# Shaping a minibinder for a bacterial DNA alkylation repair enzyme

The target is a DNA alkylation repair enzyme from bacteria.

Target sequence: MREWAERDDLWLRRSAIISQLRHRERTNTQLLEDVIVPNLGDREFFVRKAIGWALRQYARTNPAWVRDVVTRHTDSMSGLSRREALKHL

Starting binder sequence: QSPIEFADDLAVRAKAMLAQMPYPYEDEDMIKQAEKGAEKLKALIASGKVKADGSPKDILKQAIAYAKKHDEDEKIEDTFDMFYSIVNQ

Modelled complex:
Amino acid sequence: MREWAERDDLWLRRSAIISQLRHRERTNTQLLEDVIVPNLGDREFFVRKAIGWALRQYARTNPAWVRDVVTRHTDSMSGLSRREALKHL
Amino acid sequence: QSPIEFADDLAVRAKAMLAQMPYPYEDEDMIKQAEKGAEKLKALIASGKVKADGSPKDILKQAIAYAKKHDEDEKIEDTFDMFYSIVNQ
């Protein structure tokens, strides 16, 4: 998944970002951040939406970690990604 | 192409992409949002708030700017961003 997060194909990057959507407590947070960070500057709607979706889903398990990730990446995270990540927090 | 045909074509293209998208969104009705976005775009053109005499990108930049300034529904702005991504491909 880390390799896919940096491919030219936005759909491969999206797949990497959402690869743990249903993992809940099994989420590897280092992997999740590693696939998101290279894509934070991407202007593509579908990539920005995927970042927000992955973080929103994991916030159901670990809201404090998601708030921390959003805070640490405030300068590079798009408004769409941040709004979706924090939607239920 | 008329402004109505342009907006309807965007909804058709968005729905086709969403129907073929790997790992479709599970917690949102993005098909319905594409339909609502096209209707909103037609209304903005009909009222003169968005001028449909430029490129697809120019039309959608105006719609996004209008939605940011006046729109209380963030989903409409997000849908216009999705349309912008589609016309940029």
């Amino acid at each position: 998944m880390r390799e896919w997060a940096e491919r030219d194909d936005l759909w491969l990057r999206r797949s990497a970002i959402i690869s743990q959507l249903r993992h809940r407590e099994r989420t590897n947070t280092q992997l999740l951040e590693d696939v998101i960070v290279p894509n934070l500057g991407d202007r593509e709607f579908f990539v920005r939406k995927a970042i927000g979706w992955a973080l929103r889903q994991y916030a159901r398990t670990n809201p404090a970690w998601v708030r921390d990730v959003v805070t640490r990446h405030t300068d590079s995270m798009s408004g769409l990604s941040r709004r979706e990540a924090l939607k239920h927090l | 192409q008329s402004p109505i045909e342009f907006a309807d074509d965007l909804a058709v293209r968005a729905k086709a992409m969403l129907a073929q998208m790997p790992y479709p969104y599970e917690d949102e009705d993005m098909i319905k949002q594409a339909e609502k976005g096209a209707e909103k775009l037609k209304a903005l053109i009909a009222s003169g708030k968005v001028k449909a005499d430029g490129s697809p990108k120019d039309i959608l930049k105006q719609a996004i700017a209008y939605a940011k300034k006046h729109d209380e529904d963030e989903k409409i702005e997000d849908t216009f961003d999705m349309f912008y991504s589609i016309v940029n491909q």

Every structure and outcome here is a computed prediction, untested by experiment.

## The central loop and its neighboring helices

Step 1 puts valine in place of Thr79 in binder helix 4, and the predicted result is a large loss of binding against the starting design. Neither side chain keeps a steady contact with the target, so contacts do not explain the loss. The starting design remains the current lead.

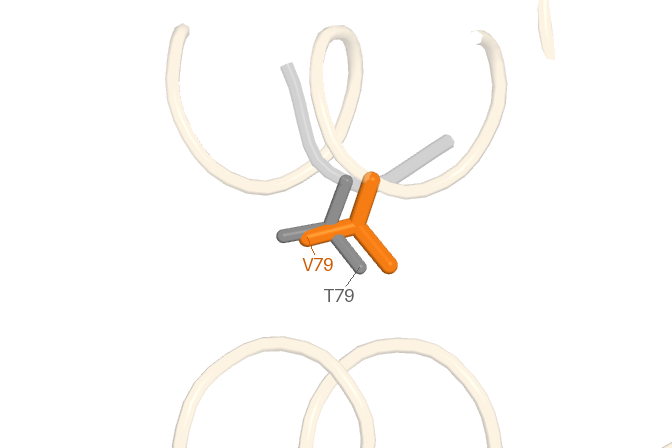
Valine in place of Thr79, with the old side chain gray and the new one orange; target residues, blue in close-ups, are too distant to appear here. The close-ups each come from a single predicted structure, whose polar contacts are dashed; the text counts only contacts that most of the models share.

Step 2 combines aspartate in place of Tyr25 with phenylalanine in place of Met82, and the modelled interface is plausibly less stable. The loop tyrosine rests against target Lys49 and Trp53, whereas aspartate only grazes target Gln57. In helix 4, phenylalanine retains methionine's contacts with target Phe45 and Phe46. The binder shifts, and its Tyr23 leaves target Arg14 and Ile18. Either change could be responsible.

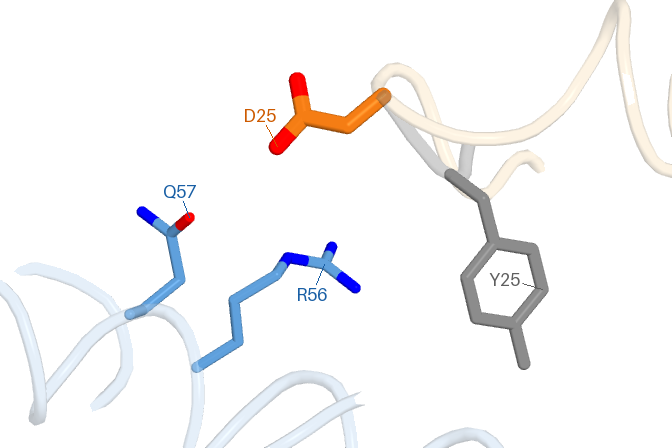
Aspartate in place of Tyr25, with target Arg56 and Gln57 and the old binder overlaid on the new pose.

In step 3, with valine in place of Met17 and glutamine in place of Asp27, predicted binding improves. The smaller valine in helix 1 still meets target Trp11 and Phe46. Glutamine in helix 2 gives up a salt bridge to target Arg56, but binder Glu26 switches from target Arg22 to Lys49 and Arg56, and binder Pro22 settles against target Trp11. This rearrangement may underlie the gain, though neither change can be credited alone. Both enter the current lead.

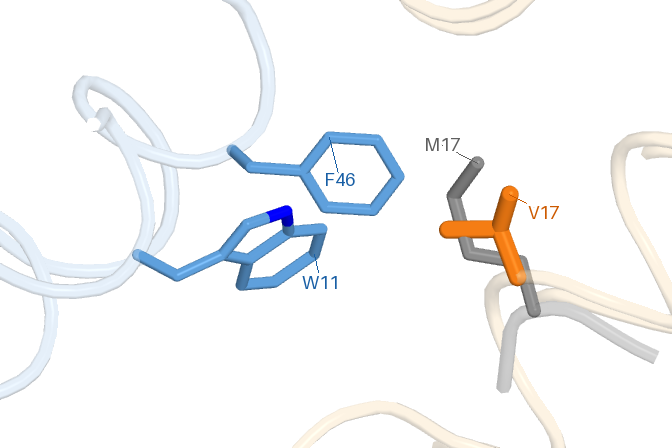
Valine in place of Met17, with target Trp11 and Phe46.

Step 4 introduces lysine in place of Glu74 and phenylalanine in place of Ser85, which together greatly decrease modelled binding. Both lie in helix 4. Lysine still touches target Arg83 but cannot form glutamate's salt bridge with it. Phenylalanine lies against target Leu10, Glu44 and Phe46, but lacks serine's hydrogen bond to Glu44. The added packing seems not to repay the lost polar interactions.

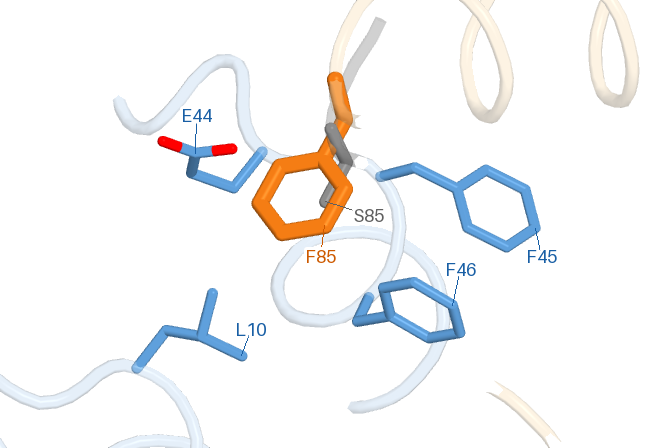
Phenylalanine in place of Ser85, with target Leu10, Glu44, Phe45 and Phe46.

For step 5, asparagine in place of Met82, the predicted outcome against the current lead is a large loss. Asparagine still reaches target Phe45 and Phe46, but its short, polar side chain probably suits these rings poorly. The binder shifts, losing the backbone hydrogen bonds from its Pro22 and Tyr23 to target Arg14.

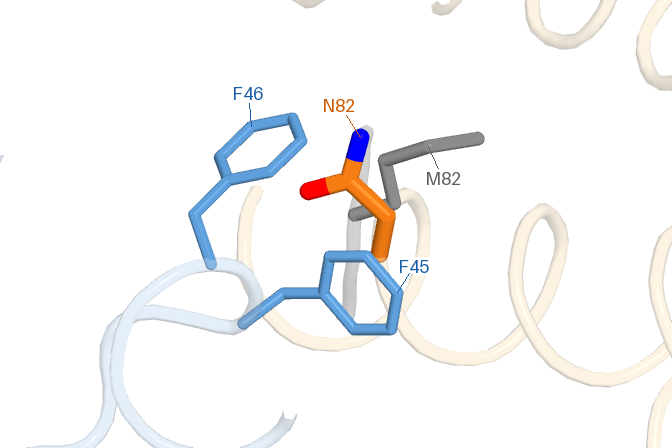
Asparagine in place of Met82, with target Phe45 and Phe46.

After step 6, arginine in place of Pro24, the computed interface is plausibly less stable. Proline only brushes target Trp53, and arginine makes similarly faint contact with target Arg14 and Trp53. Contacts explain little here, although proline's rigidity may help to shape the binder loop.

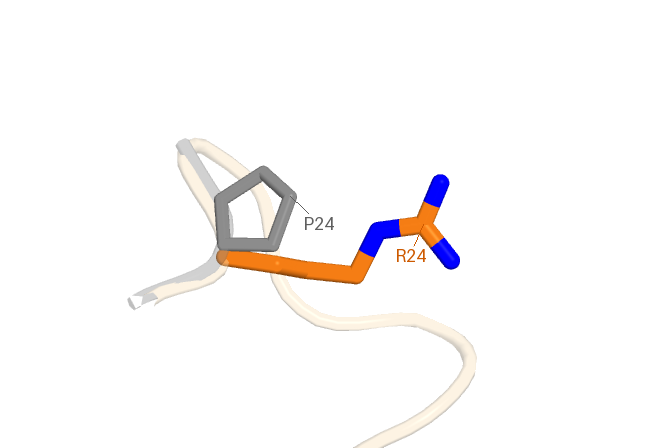
Arginine in place of Pro24, with no target residue near enough to show.

In step 7, with lysine in place of Glu26, predicted binding worsens sharply. The loop glutamate forms salt bridges with target Lys49 and Arg56, despite lying near target Glu84. Lysine forfeits both bridges and approaches target Lys87, probably exchanging attraction for repulsion.

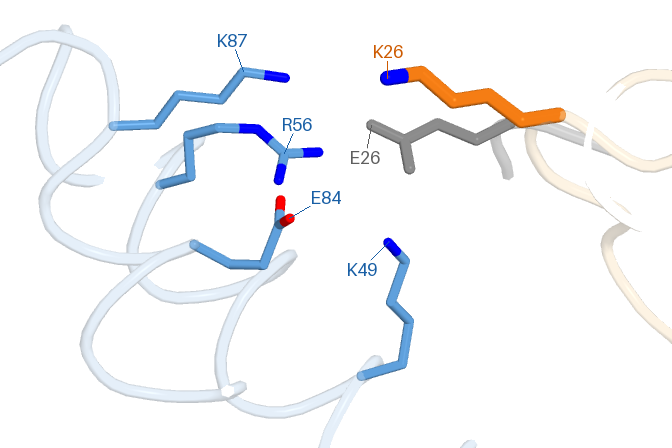
Lysine in place of Glu26, with target Lys49, Arg56, Glu84 and Lys87.

## The aromatic patch and its rim

Step 8 puts valine in place of Leu18 and, according to the model, increases binding. Both side chains contact target Phe46 from helix 1. Elsewhere, binder Met30 gains contact with target Lys49, and binder Asp81 forms a salt bridge with target Arg48. The smaller residue may let neighboring helices seat better. Val18 joins Val17 and Gln27 in the current lead.

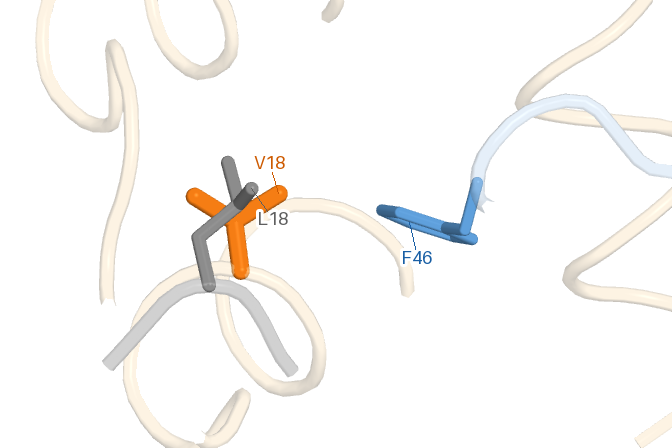
Valine in place of Leu18, with target Phe46.

Step 9, glutamate in place of Gln89, brings a large predicted loss relative to this lead. The terminal glutamine leans on target Leu10, whereas glutamate sits near the negative charge of target Glu44. Binder Ser85 also loses its hydrogen bond to Glu44 and its contact with target Phe46, bonding to the backbone of target Phe45 instead. Repulsion may unsettle the end of helix 4.

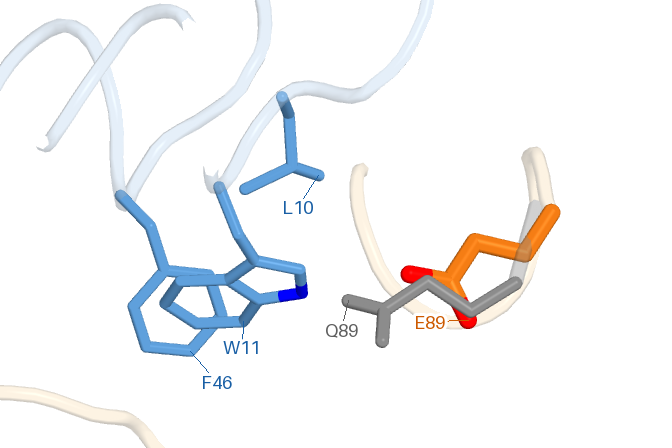
Glutamate in place of Gln89, with target Leu10, Trp11 and Phe46.

Step 10 pairs phenylalanine in place of Met21 with isoleucine in place of Glu74, and the modelled interface is plausibly far less stable. The loop methionine spans target Trp11 and Phe46, while phenylalanine meets target Trp11 and Arg14. Isoleucine touches target Arg83 without a salt bridge. The binder moves, separating its Val18 from Phe46 and its Pro22 from Trp11 and Arg14. As in step 4, the missing bridge may matter, but its effect is not isolated.

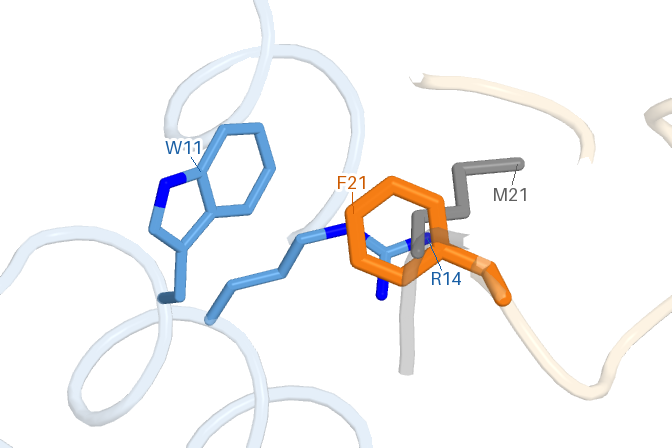
Phenylalanine in place of Met21, with target Trp11 and Arg14 and the old binder overlaid on the new pose.

## Contacts with the target's basic residues

In step 11, with phenylalanine in place of Tyr23 and glutamine in place of Glu26, predicted binding roughly holds. Phenylalanine preserves the backbone hydrogen bond to target Arg14 and the contact with target Ile18, suggesting that the hydroxyl is dispensable. Glutamine replaces the salt bridges with a hydrogen bond to target Lys49, while binder Tyr25 gains one to target Glu84. These bonds, and relief of repulsion from Glu84, may offset the lost bridges. Neither change is carried forward.

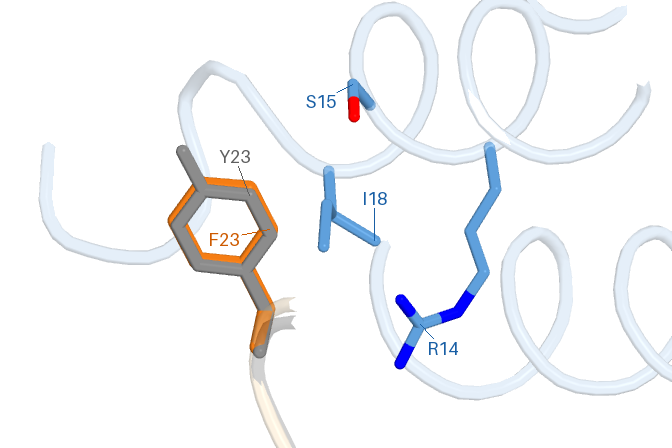
Phenylalanine in place of Tyr23, with target Arg14, Ser15 and Ile18.

Step 12, serine in place of Glu26 and asparagine in place of Asp78, greatly decreases computed binding. In the current lead, Glu26 pairs with target Lys49 and Arg56, and Asp78 in helix 4 pairs with target Arg83. Removing both charges may leave too little attraction, but the altered binder cannot be placed reliably, so its contacts are unknown.

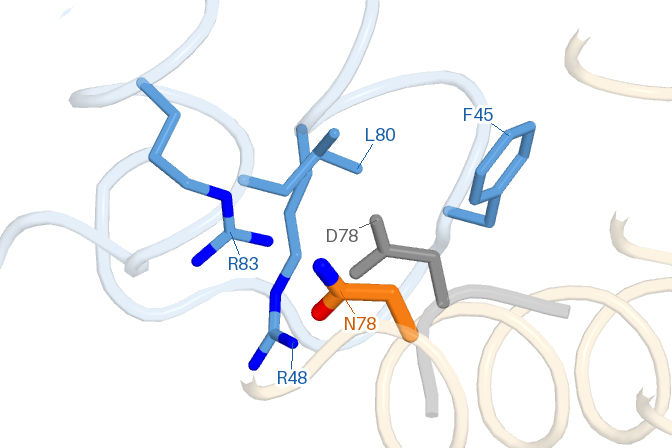
Asparagine in place of Asp78, with target Phe45, Arg48, Leu80 and Arg83.

For step 13, glutamate in place of Asp78, the expected outcome is a large loss of binding. The longer side chain still touches target Leu80, but its salt bridge moves from target Arg83 to Lys49, near the like charge of target Glu84. Binder Val18 also loses target Phe46. The right charge alone appears insufficient when the side chain's length delivers it elsewhere.

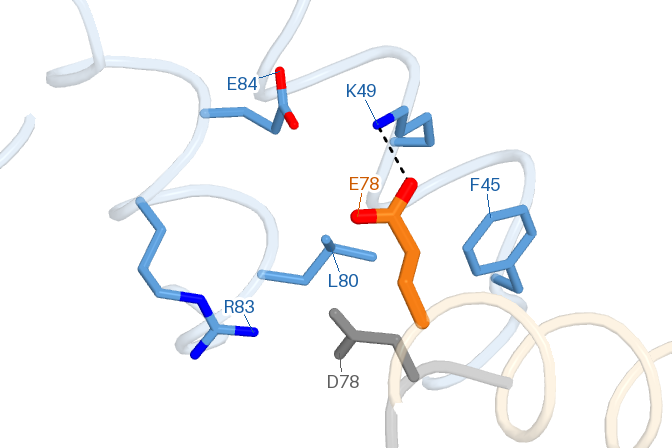
Glutamate in place of Asp78, with target Phe45, Lys49, Leu80, Arg83 and Glu84.

## The packing face of helix 4

After step 14, phenylalanine in place of Ile86, the predicted interface is plausibly much less stable. Isoleucine nestles against target Phe46, whereas phenylalanine finds no lasting partner. Binder Ser85 also loses Phe46, and binder Tyr25 loses its packing against target Lys49 and Arg56. The ring may be too bulky for this position.

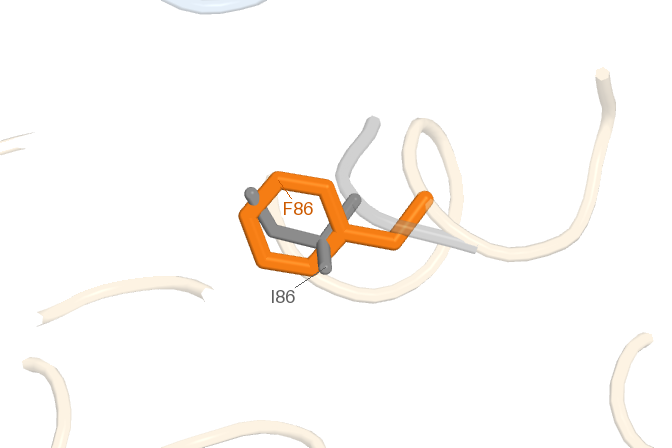
Phenylalanine in place of Ile86, with the old binder overlaid on the new pose and no target residue near enough to show.

In step 15, with lysine in place of Tyr84, modelled binding worsens greatly. Tyrosine lies along target Arg43 and forms a hydrogen bond with it. Lysine supplies neither interaction and brings a positive charge close to the arginine, a likely source of repulsion.

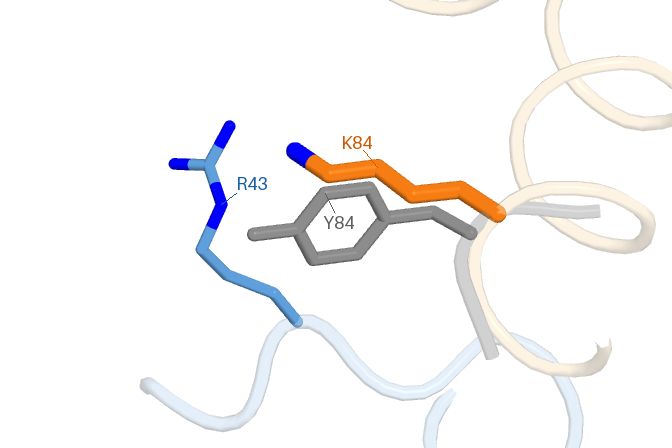
Lysine in place of Tyr84, with target Arg43.

Step 16 puts isoleucine in place of Met82, which the model predicts will decrease binding substantially. Contact with target Phe45 and Phe46 persists, but binder Ser85 and Ile86 lose Phe46, and binder Val17 loses target Trp11. Read with steps 2 and 5, this suggests that methionine's flexible, unbranched shape matters as well as its hydrophobicity.

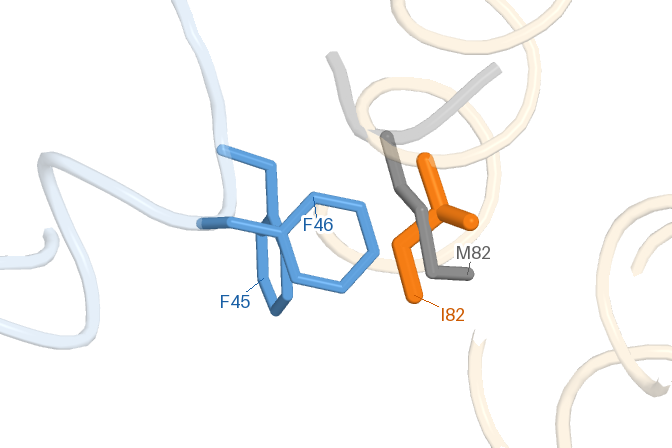
Isoleucine in place of Met82, with target Phe45 and Phe46.

## The whole interface

The best design is the lead from step 8, carrying Val17, Val18 and Gln27. It is predicted to bind far better than the starting design, and its interface is modelled with confidence.

Final binder sequence: QSPIEFADDLAVRAKAVVAQMPYPYEQEDMIKQAEKGAEKLKALIASGKVKADGSPKDILKQAIAYAKKHDEDEKIEDTFDMFYSIVNQ

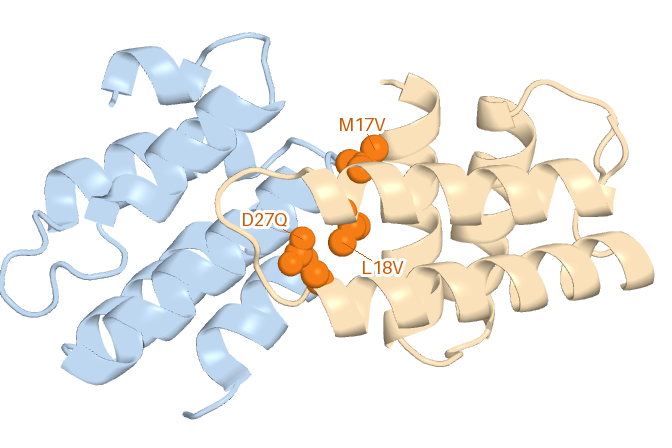
The final complex, with the target pale blue, the binder pale orange and the side chains that differ from the start as orange spheres.

The predictions favor closely fitted nonpolar side chains over target Trp11, Phe45 and Phe46: valines at binder positions 17 and 18, methionines at 21 and 82, and isoleucine at 86. In the binder loop, they favor keeping Pro24, the backbone bonds from positions 22 and 23 to target Arg14, and Tyr25 against target Trp53. Position 23 appears to accept tyrosine or phenylalanine.

Around this core, the favored binder meets basic target residues with acidic or polar partners: Glu26, or possibly glutamine, for Lys49; Glu74 and the short Asp78 for Arg83; Asp81 for Arg48; and Tyr84 for Arg43. Near target Glu44, it keeps a hydrogen-bonding Ser85 and a neutral Gln89.

The predictions argue against lysine at binder position 26 or 84, glutamate at 78 or 89, a polar or branched replacement for Met82, and a bulky ring at 86. They also favor retaining binder Thr79, even though it has no steady contact with the target.